Side-chain replacements in a nanobody against a CysQ family nucleotidase

The site on this target, a 3'(2'),5'-bisphosphate nucleotidase of the CysQ family from Caulobacteraceae, posed a problem of mixed chemistry. Hydrophobic side chains lay among charged groups and exposed backbone, so a binder had to cover nonpolar surface while compensating the polar groups for the water they lost. All structures and effects described here came from computation, and none from experiment.

Target sequence: PIRVRERPADAVALVSHSISDEDALRLAARNGCTQWQGMDSSLKFCLIAEGRFDAYPRTGPTSEWDTAAGQAVLEAAGGRVLAEDGRPLAYGKPGFLNGPFSAIGA

Starting nanobody: QVQLVESGGGLVQPGGRLRLSCAASGFIFSYSMMQWYRQSPGTERELVAAISPKGSYTDYGDSVKGRFTISRDNAKTTVYLEMNSLKPEDTATYYCSAPGPYEPYWGRGTQVTVSS

Backbone model:
């Protein structure tokens, strides 16, 4: 079974490779991460669930079908997916659109 | 397989300078932060410098700020540490590091000795 890792002092956020260093720094810091790694893959949820990395902040638009499976995997591994207001990312929203979220391991 | 190979260390007099290099392979270098750490015997490893994946942001340990410069060449997959105004306190093994799955990647280190 896969499991999120204990958060290290030098925690690493996964971000889109296409965002600026300035935006990546801000998103990583907001999630308690001192480092970040660009990642193209749709597997970011799984990488956090496997304990390889620590957070995946997302500001760009997603639909609920883009996040539902990854959220289920991450939550089963002990992580969380939080909306901007700090509440769990909800489903059944109008248009099935997500706002910004952070997928977090430990 | 990830490799980080440091070079450029040596013996230098106080006030001197050295340029360290770290050749990286086995990962997408341009997606990754890169860091230099150092460690003297009997001390904890300390952050010397960090650089963002695109090179836009750098950070330095207080003791080296203004004297050391980190830079990177993404085409050559190499990160550099330009060390000026070296002091005996800078004597340490210098390590190149990058974030990795589960734990950071580390090089084997290169020795810098600053002595009269």
């Amino acid at each position: 079974p896969i499991r999120v890792r204990e958060r290290p002092a030098d925690a690493v956020a996964l971000v889109s490779h296409s965002i600026s260093d300035e935006d990546a720094l801000r998103l990583a810091a907001r999630n308690g991460c001192t480092q970040w790694q660009g990642m193209d893959s749709s597997l970011k949820f799984c990488l956090i669930a496997e304990g390889r990395f620590d957070a995946y902040p997302r500001t760009g638009p997603t639909s609920e079908w883009d996040t539902a499976a990854g959220q289920a995997v991450l939550e089963a591994a002990g992580g969380r997916v939080l909306a901007e207001d700090g509440r769990p990312l909800a489903y059944g929203k109008p248009g099935f659109l997500n706002g910004p979220f952070s997928a977090i391991g430990a | 397989q990830v490799q980080l190979v440091e070079s450029g260390g040596g013996l230098v007099q106080p006030g001197g300078r050295l340029r360290l290099s770290c050749a990286a392979s086995g990962f997408i270098f341009s997606y990754s932060m890169m860091q230099w750490y150092r460690q003297s015997p009997g001390t904890e490893r300390e952050l010397v410098a960090a650089i963002s994946p695109k090179g836009s942001y750098t950070d330095y340990g207080d003791s080296v700020k203004g004297r050391f410069t980190i830079s990177r060449d993404n085409a050559k997959t190499t990160v550099y540490l330009e060390m000026n105004s070296l002091k005996p306190e800078d004597t340490a093994t210098y390590y190149c590091s990058a974030p990795g799955p589960y734990e950071p990647y580390w090089g084997r280190g290169t020795q810098v000795t600053v002595s009269s």

Residues are numbered sequentially along each chain, without an antibody numbering scheme. In the starting model, the binder's CDR1 loop lay along the target strand from Q35 to G38, CDR2 surrounded target D21, and CDR3 reached target R52 and F53. Each variant was made from, and compared with, the best design so far, called the incumbent.

The first variant carried P53E, replacing a CDR2 proline that rested against target W36. It was predicted to bind far more weakly. No reliable complex emerged, but the glutamate may have cost both ring packing and loop rigidity while bringing a negative charge near target D21.

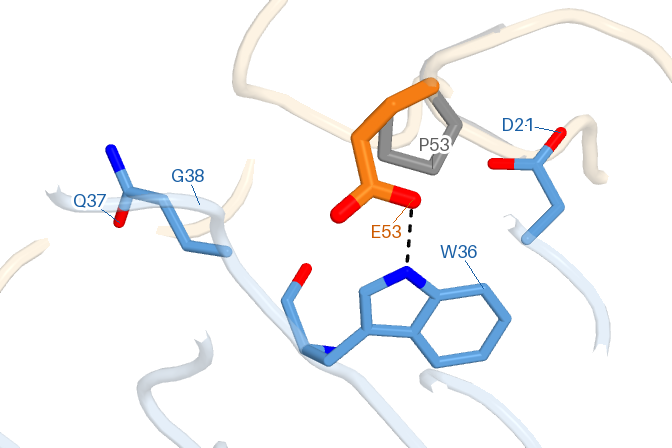
Binder P53E beside target D21, W36, Q37 and G38, with the old side chain in gray, the new one in orange and target residues in blue. Dashes in these pictures mark polar contacts in a single prediction; the description keeps to bonds found in a majority of the models.

In CDR3, P101D replaced a proline that lay against target R52 and F53. The modelled interaction got weaker, and the binder could not be placed with confidence. An aspartate might in principle pair with the arginine, but any such gain apparently did not make up for the proline's shape and nonpolar surface.

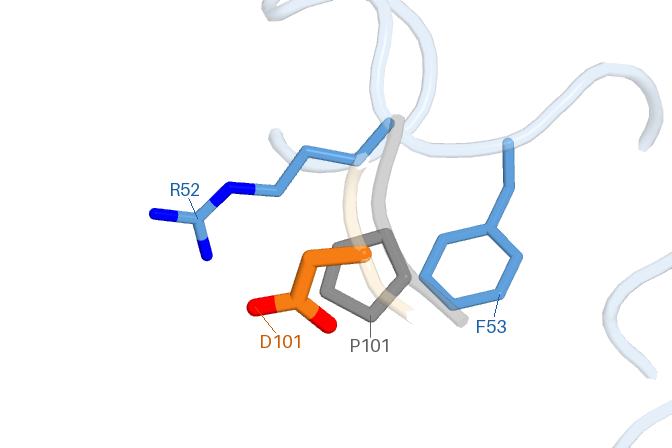
Binder P101D with target R52 and F53.

I28G/S56R/Y57W/P101E altered all three loops. Binder I28 had grazed target Q37, S56 had hydrogen-bonded to target D21, Y57 had leaned on target L25, and P101 had met target R52 and F53. The combination was predicted to be strongly deleterious. It gave no dependable pose, and although crowding in CDR2 was plausible, no single replacement could be blamed.

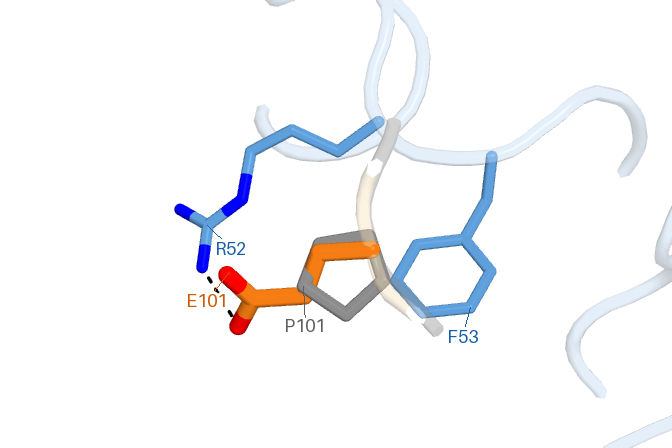
Binder P101E with target R52 and F53.

Y57F removed only the hydroxyl from the CDR2 tyrosine that contacted target L25. This variant was predicted to bind worse. The phenylalanine lay against target D21, E22 and L25, while binder P99 lost its contact with target Q35. A ring with no polar group may have been a poorer neighbor for those acidic residues.

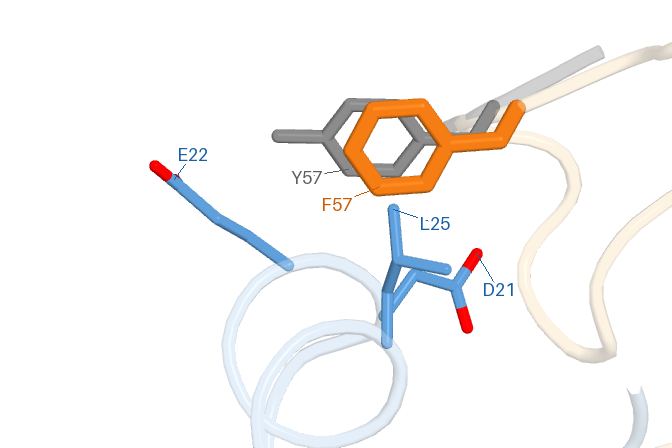
Binder Y57F among target D21, E22 and L25.

P104K put a lysine in place of a CDR3 proline that only brushed target D10. The replacement was predicted to be neutral, and the starting design remained the incumbent. The lysine formed a salt bridge with target D10, but binder P99 again lost its packing on target Q35. The two changes may have cancelled, or the ion pair may have gained little over its interactions with water.

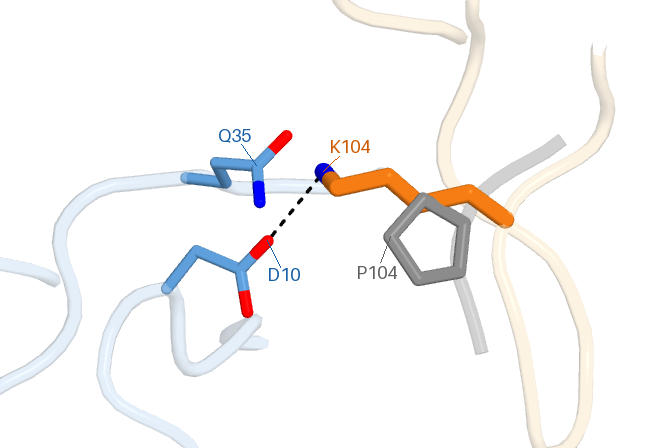
Binder P104K near target D10 and Q35.

G55R added a long cationic side chain at a CDR2 position whose backbone hydrogen-bonded to target D21. The modelled interaction got stronger, and this variant became the incumbent. The arginine kept the backbone bond and made no new steady contact, so the contacts did not explain the gain. Longer-range attraction to the acidic surface was one possibility.

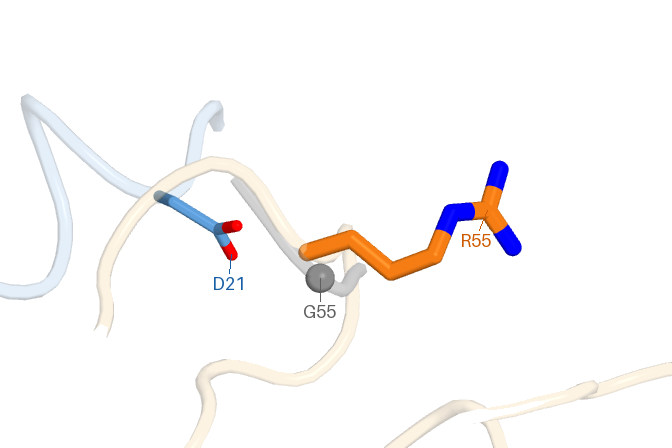
Binder G55R beside target D21.

S32T/M34V/P101N/Y102L was built on that design. In CDR1, S32 had lightly touched target Q37 and M34 had no lasting target contact. In CDR3, P101 had packed against target R52 and F53, while Y102 had lain on target G51 and R52 and hydrogen-bonded to target R5 and R52. Predicted binding was much worse, with no trustworthy pose. Disturbance of CDR3 was a reasonable suspect, though the CDR1 replacements could also have contributed.

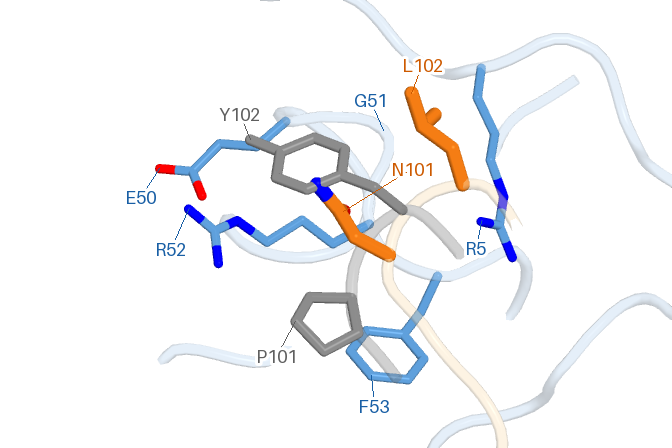
Binder P101N and Y102L with target R5, E50, G51, R52 and F53.

Next came K54H/G100A/P101D/Y102L. Binder K54 had hydrogen-bonded to the backbone of target H17, S18 and I19 and had also engaged target D21. Binder G100 had skimmed target R52 and F53, the patch held by P101 and Y102. The set was predicted to be very harmful, and no binding mode was resolved. It included P101D, already unfavorable alone, and the shorter histidine may also have failed to reach the target backbone.

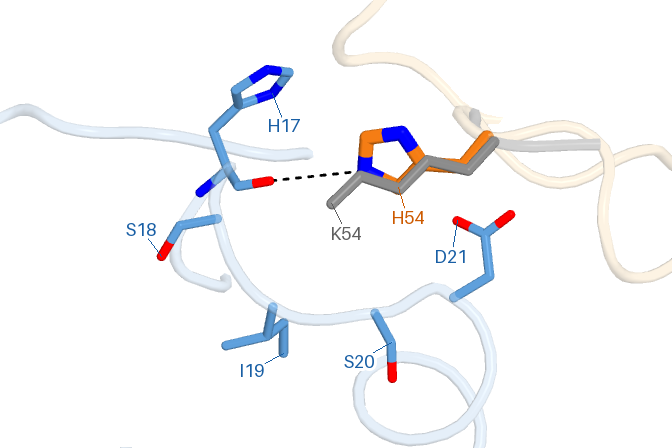
Binder K54H beside the target segment from H17 to D21.

K54R/P104R replaced the same backbone-binding lysine, along with a CDR3 proline that had no steady target contact in the incumbent. The pair was predicted to bind more tightly and was carried forward. R54 hydrogen-bonded to the backbone of target I19 and kept the contacts with target D21, while R104 hydrogen-bonded to target Q35. The binder's own Q35 now packed against target Q35, and its framework residue Y37 hydrogen-bonded to target D10 and Q35. Meanwhile binder P99 left target Q35, and P101 left target R52 and F53. The gain may have come from CDR3 and the framework settling into a new polar network, but neither replacement was tested alone.

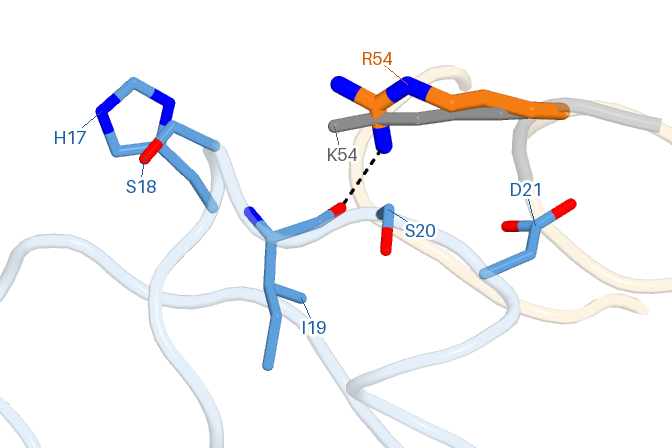
Binder K54R with target H17, S18, I19, S20 and D21.

Y31F/R55H/Y57H/Y102N followed. Binder Y31 had packed against target H17 and G38 and paired its backbone with that of G38, R55 had bonded through its backbone to target D21, and Y57 had covered target L25 and W36. Y102 by now only grazed target L47, R52 and F53. The modelled interaction became much weaker. F31 and H55 preserved the earlier contacts and N102 hydrogen-bonded to target R52, but H57 no longer reached target W36. Binder G100 also lost a backbone hydrogen bond to target Q37, and E103 lost a salt bridge with target R52. These losses probably outweighed the new bond.

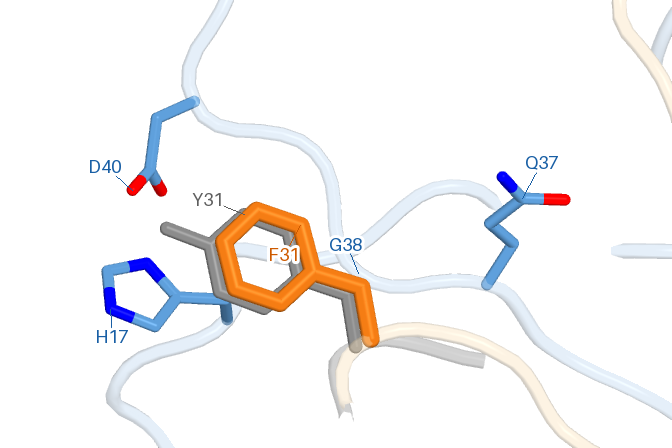
Binder Y31F with target H17, Q37, G38 and D40.

Y102L was then made alone, replacing the tyrosine that sat loosely by target L47, R52 and F53. It was predicted to be harmless but brought no gain, so the incumbent stayed. Leucine brushed the same residues, suggesting that the ring and hydroxyl contributed little in this arrangement of CDR3.

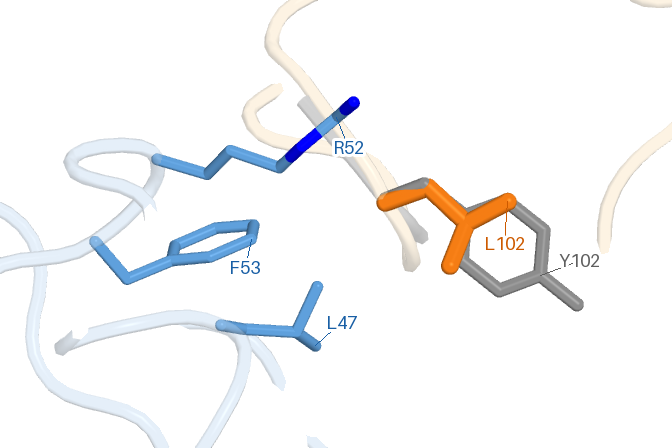
Binder Y102L near target L47, R52 and F53.

In S32G/P53G/Y57H/Y102F, the replaced residues were a serine hydrogen-bonded to target Q37, the proline on target W36, the tyrosine spanning target L25 and W36, and the loosely held CDR3 tyrosine. This variant was predicted to bind far worse. Its placement was uncertain, but the glycines would have removed contacting side chains and may have left CDR1 and CDR2 too flexible.

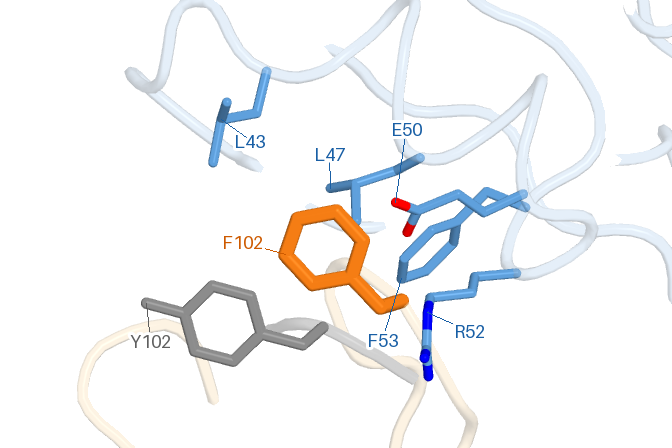
Binder Y102F, with the variant laid onto the earlier design's pose, near target L43, L47, E50, R52 and F53.

Y31L/M33Y was confined to CDR1, where Y31 had lain against target H17 and G38 and M33 against target Q35 and W36. The prediction was strongly deleterious, and no convincing complex was found. Leucine may have lacked the flat face suited to position 31, or tyrosine may have been too bulky for a space that flexible methionine filled.

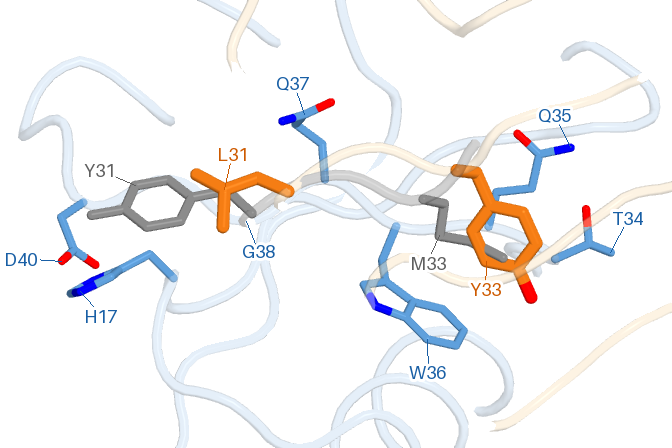
Binder Y31L and M33Y with target H17, D40 and the stretch from T34 to G38.

Q35T/R55G/P99A/Y102L made each of its side chains smaller. Binder Q35 had packed against and hydrogen-bonded to target Q35, R55 had offered its backbone to target D21, P99 had rested on target V12, and Y102 had made only glancing contacts. Together the replacements were predicted to be beneficial, and the variant became the incumbent. T35, A99 and L102 touched the target only lightly, and the restored G55 kept the backbone bond. Binder E103 now packed against its salt-bridge partner, target R52. Smaller neighbors may have let CDR3 settle better, but no one replacement could be credited. In particular, the result did not show that glycine alone was preferable to arginine at position 55.

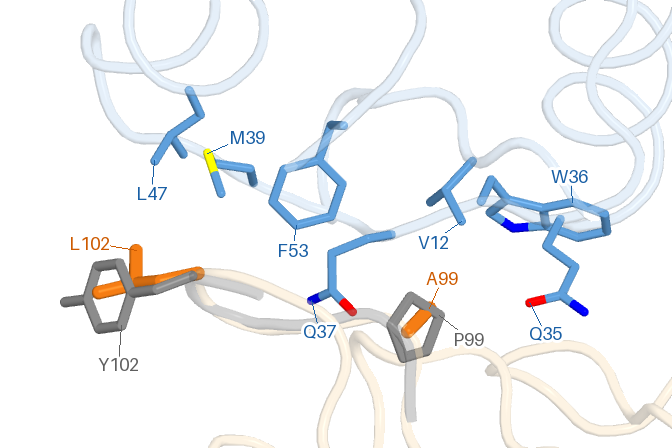
Binder P99A and Y102L with target V12, Q35, W36, Q37, M39, L47 and F53.

S56R/L102G replaced a serine that hydrogen-bonded to target D21 through both backbone and hydroxyl, and a leucine that skimmed target M39, L47, R52 and F53. Binding was predicted to be far weaker. R56 kept the backbone bond and packing but lost the side-chain bond, and G102 only brushed target R52. Binder Y57 shifted off target W36 toward target D21 and E22. A small hydroxyl probably suited the aspartate better than a bulky cation, although the glycine could have shared responsibility.

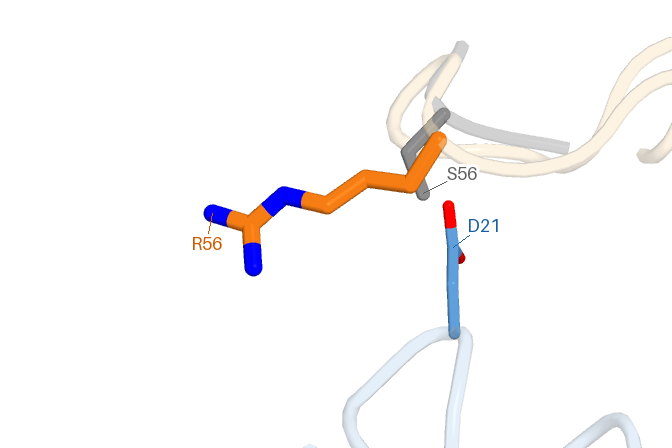
Binder S56R beside target D21.

Y31R/G55E/L102I/E103R changed the charge of every loop. Binder Y31 had contacted target H17 and G38, G55 had bonded to target D21, L102 had been loosely engaged, and E103 had formed the salt bridge with target R52. These replacements were predicted to be very harmful, leaving no reliable pose. Repulsion was a likely contributor, since E55 would sit near target D21 and R103 would face target R52.

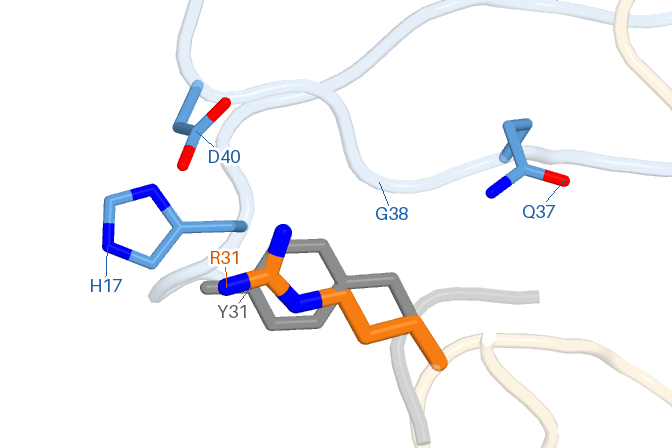
Binder Y31R with target H17, Q37, G38 and D40.

Y31F/Y57L replaced the CDR1 tyrosine on target H17 and G38 and the CDR2 tyrosine on target L25 and W36. The modelled interaction got much weaker. F31 kept its packing on target H17 and its backbone bond to target G38, adding one to target Q37, but no longer packed on G38. L57 met target D21 and L25 without reaching W36. Binder A99 gained packing on target V12, while E103 lost its packing on target R52. Since every variant that replaced Y57 fared worse, that position was a likely cause, though Y31F was never isolated.

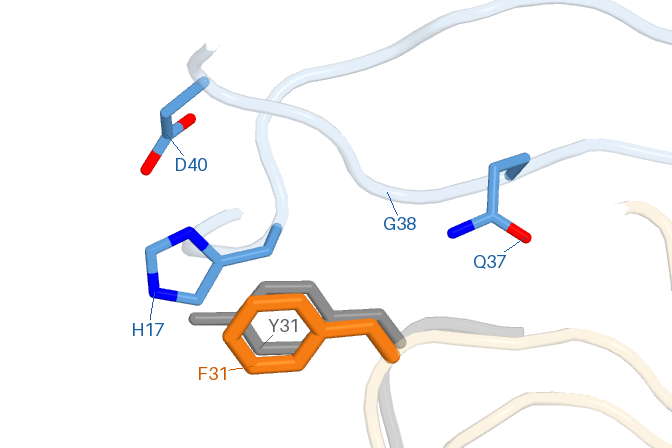
Binder Y31F beside target H17, Q37, G38 and D40.

The best design overall was the one produced by Q35T/R55G/P99A/Y102L. It differed from the start by Q35T/K54R/P99A/Y102L/P104R, had a confidently modelled interface, and was predicted to bind far better than the starting nanobody.

Final nanobody: QVQLVESGGGLVQPGGRLRLSCAASGFIFSYSMMTWYRQSPGTERELVAAISPRGSYTDYGDSVKGRFTISRDNAKTTVYLEMNSLKPEDTATYYCSAAGPLERYWGRGTQVTVSS

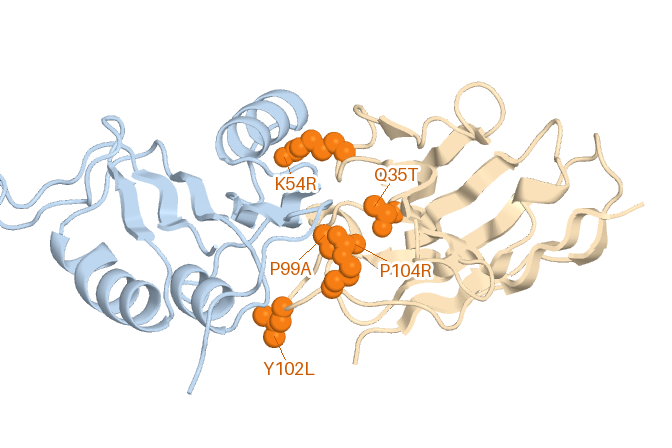
The whole final complex, with the target in pale blue, the binder in pale orange and the side chains that differ from the start as orange spheres.

The predictions favored a binder whose CDR2 cradled target D21, using the small hydroxyl side chains of S52 and S56 and the backbone of residues 54 to 56. Position 54 suited a long, basic side chain able to reach the target backbone near I19, and position 55 accepted glycine or arginine. Target W36 and L25 were best covered by flexible M33, rigid P53 and a tyrosine at position 57. Along the target strand, binder Y31 supplied a ring against target H17 and a backbone bond to target G38, while S32 and the G100 backbone held target Q37.

On the other side of the interface, the predictions favored polar partners for target D10 and Q35, supplied by binder Y37 and R104, and an acid at position 103 facing target R52. With that arrangement in place, positions 35, 99 and 102 accepted smaller side chains. The predictions argued against acids near target D21, a positive charge opposite target R52, extra bulk at positions 33 and 56, and loss of P53 or Y57, although much of that evidence came from replacements made in combination.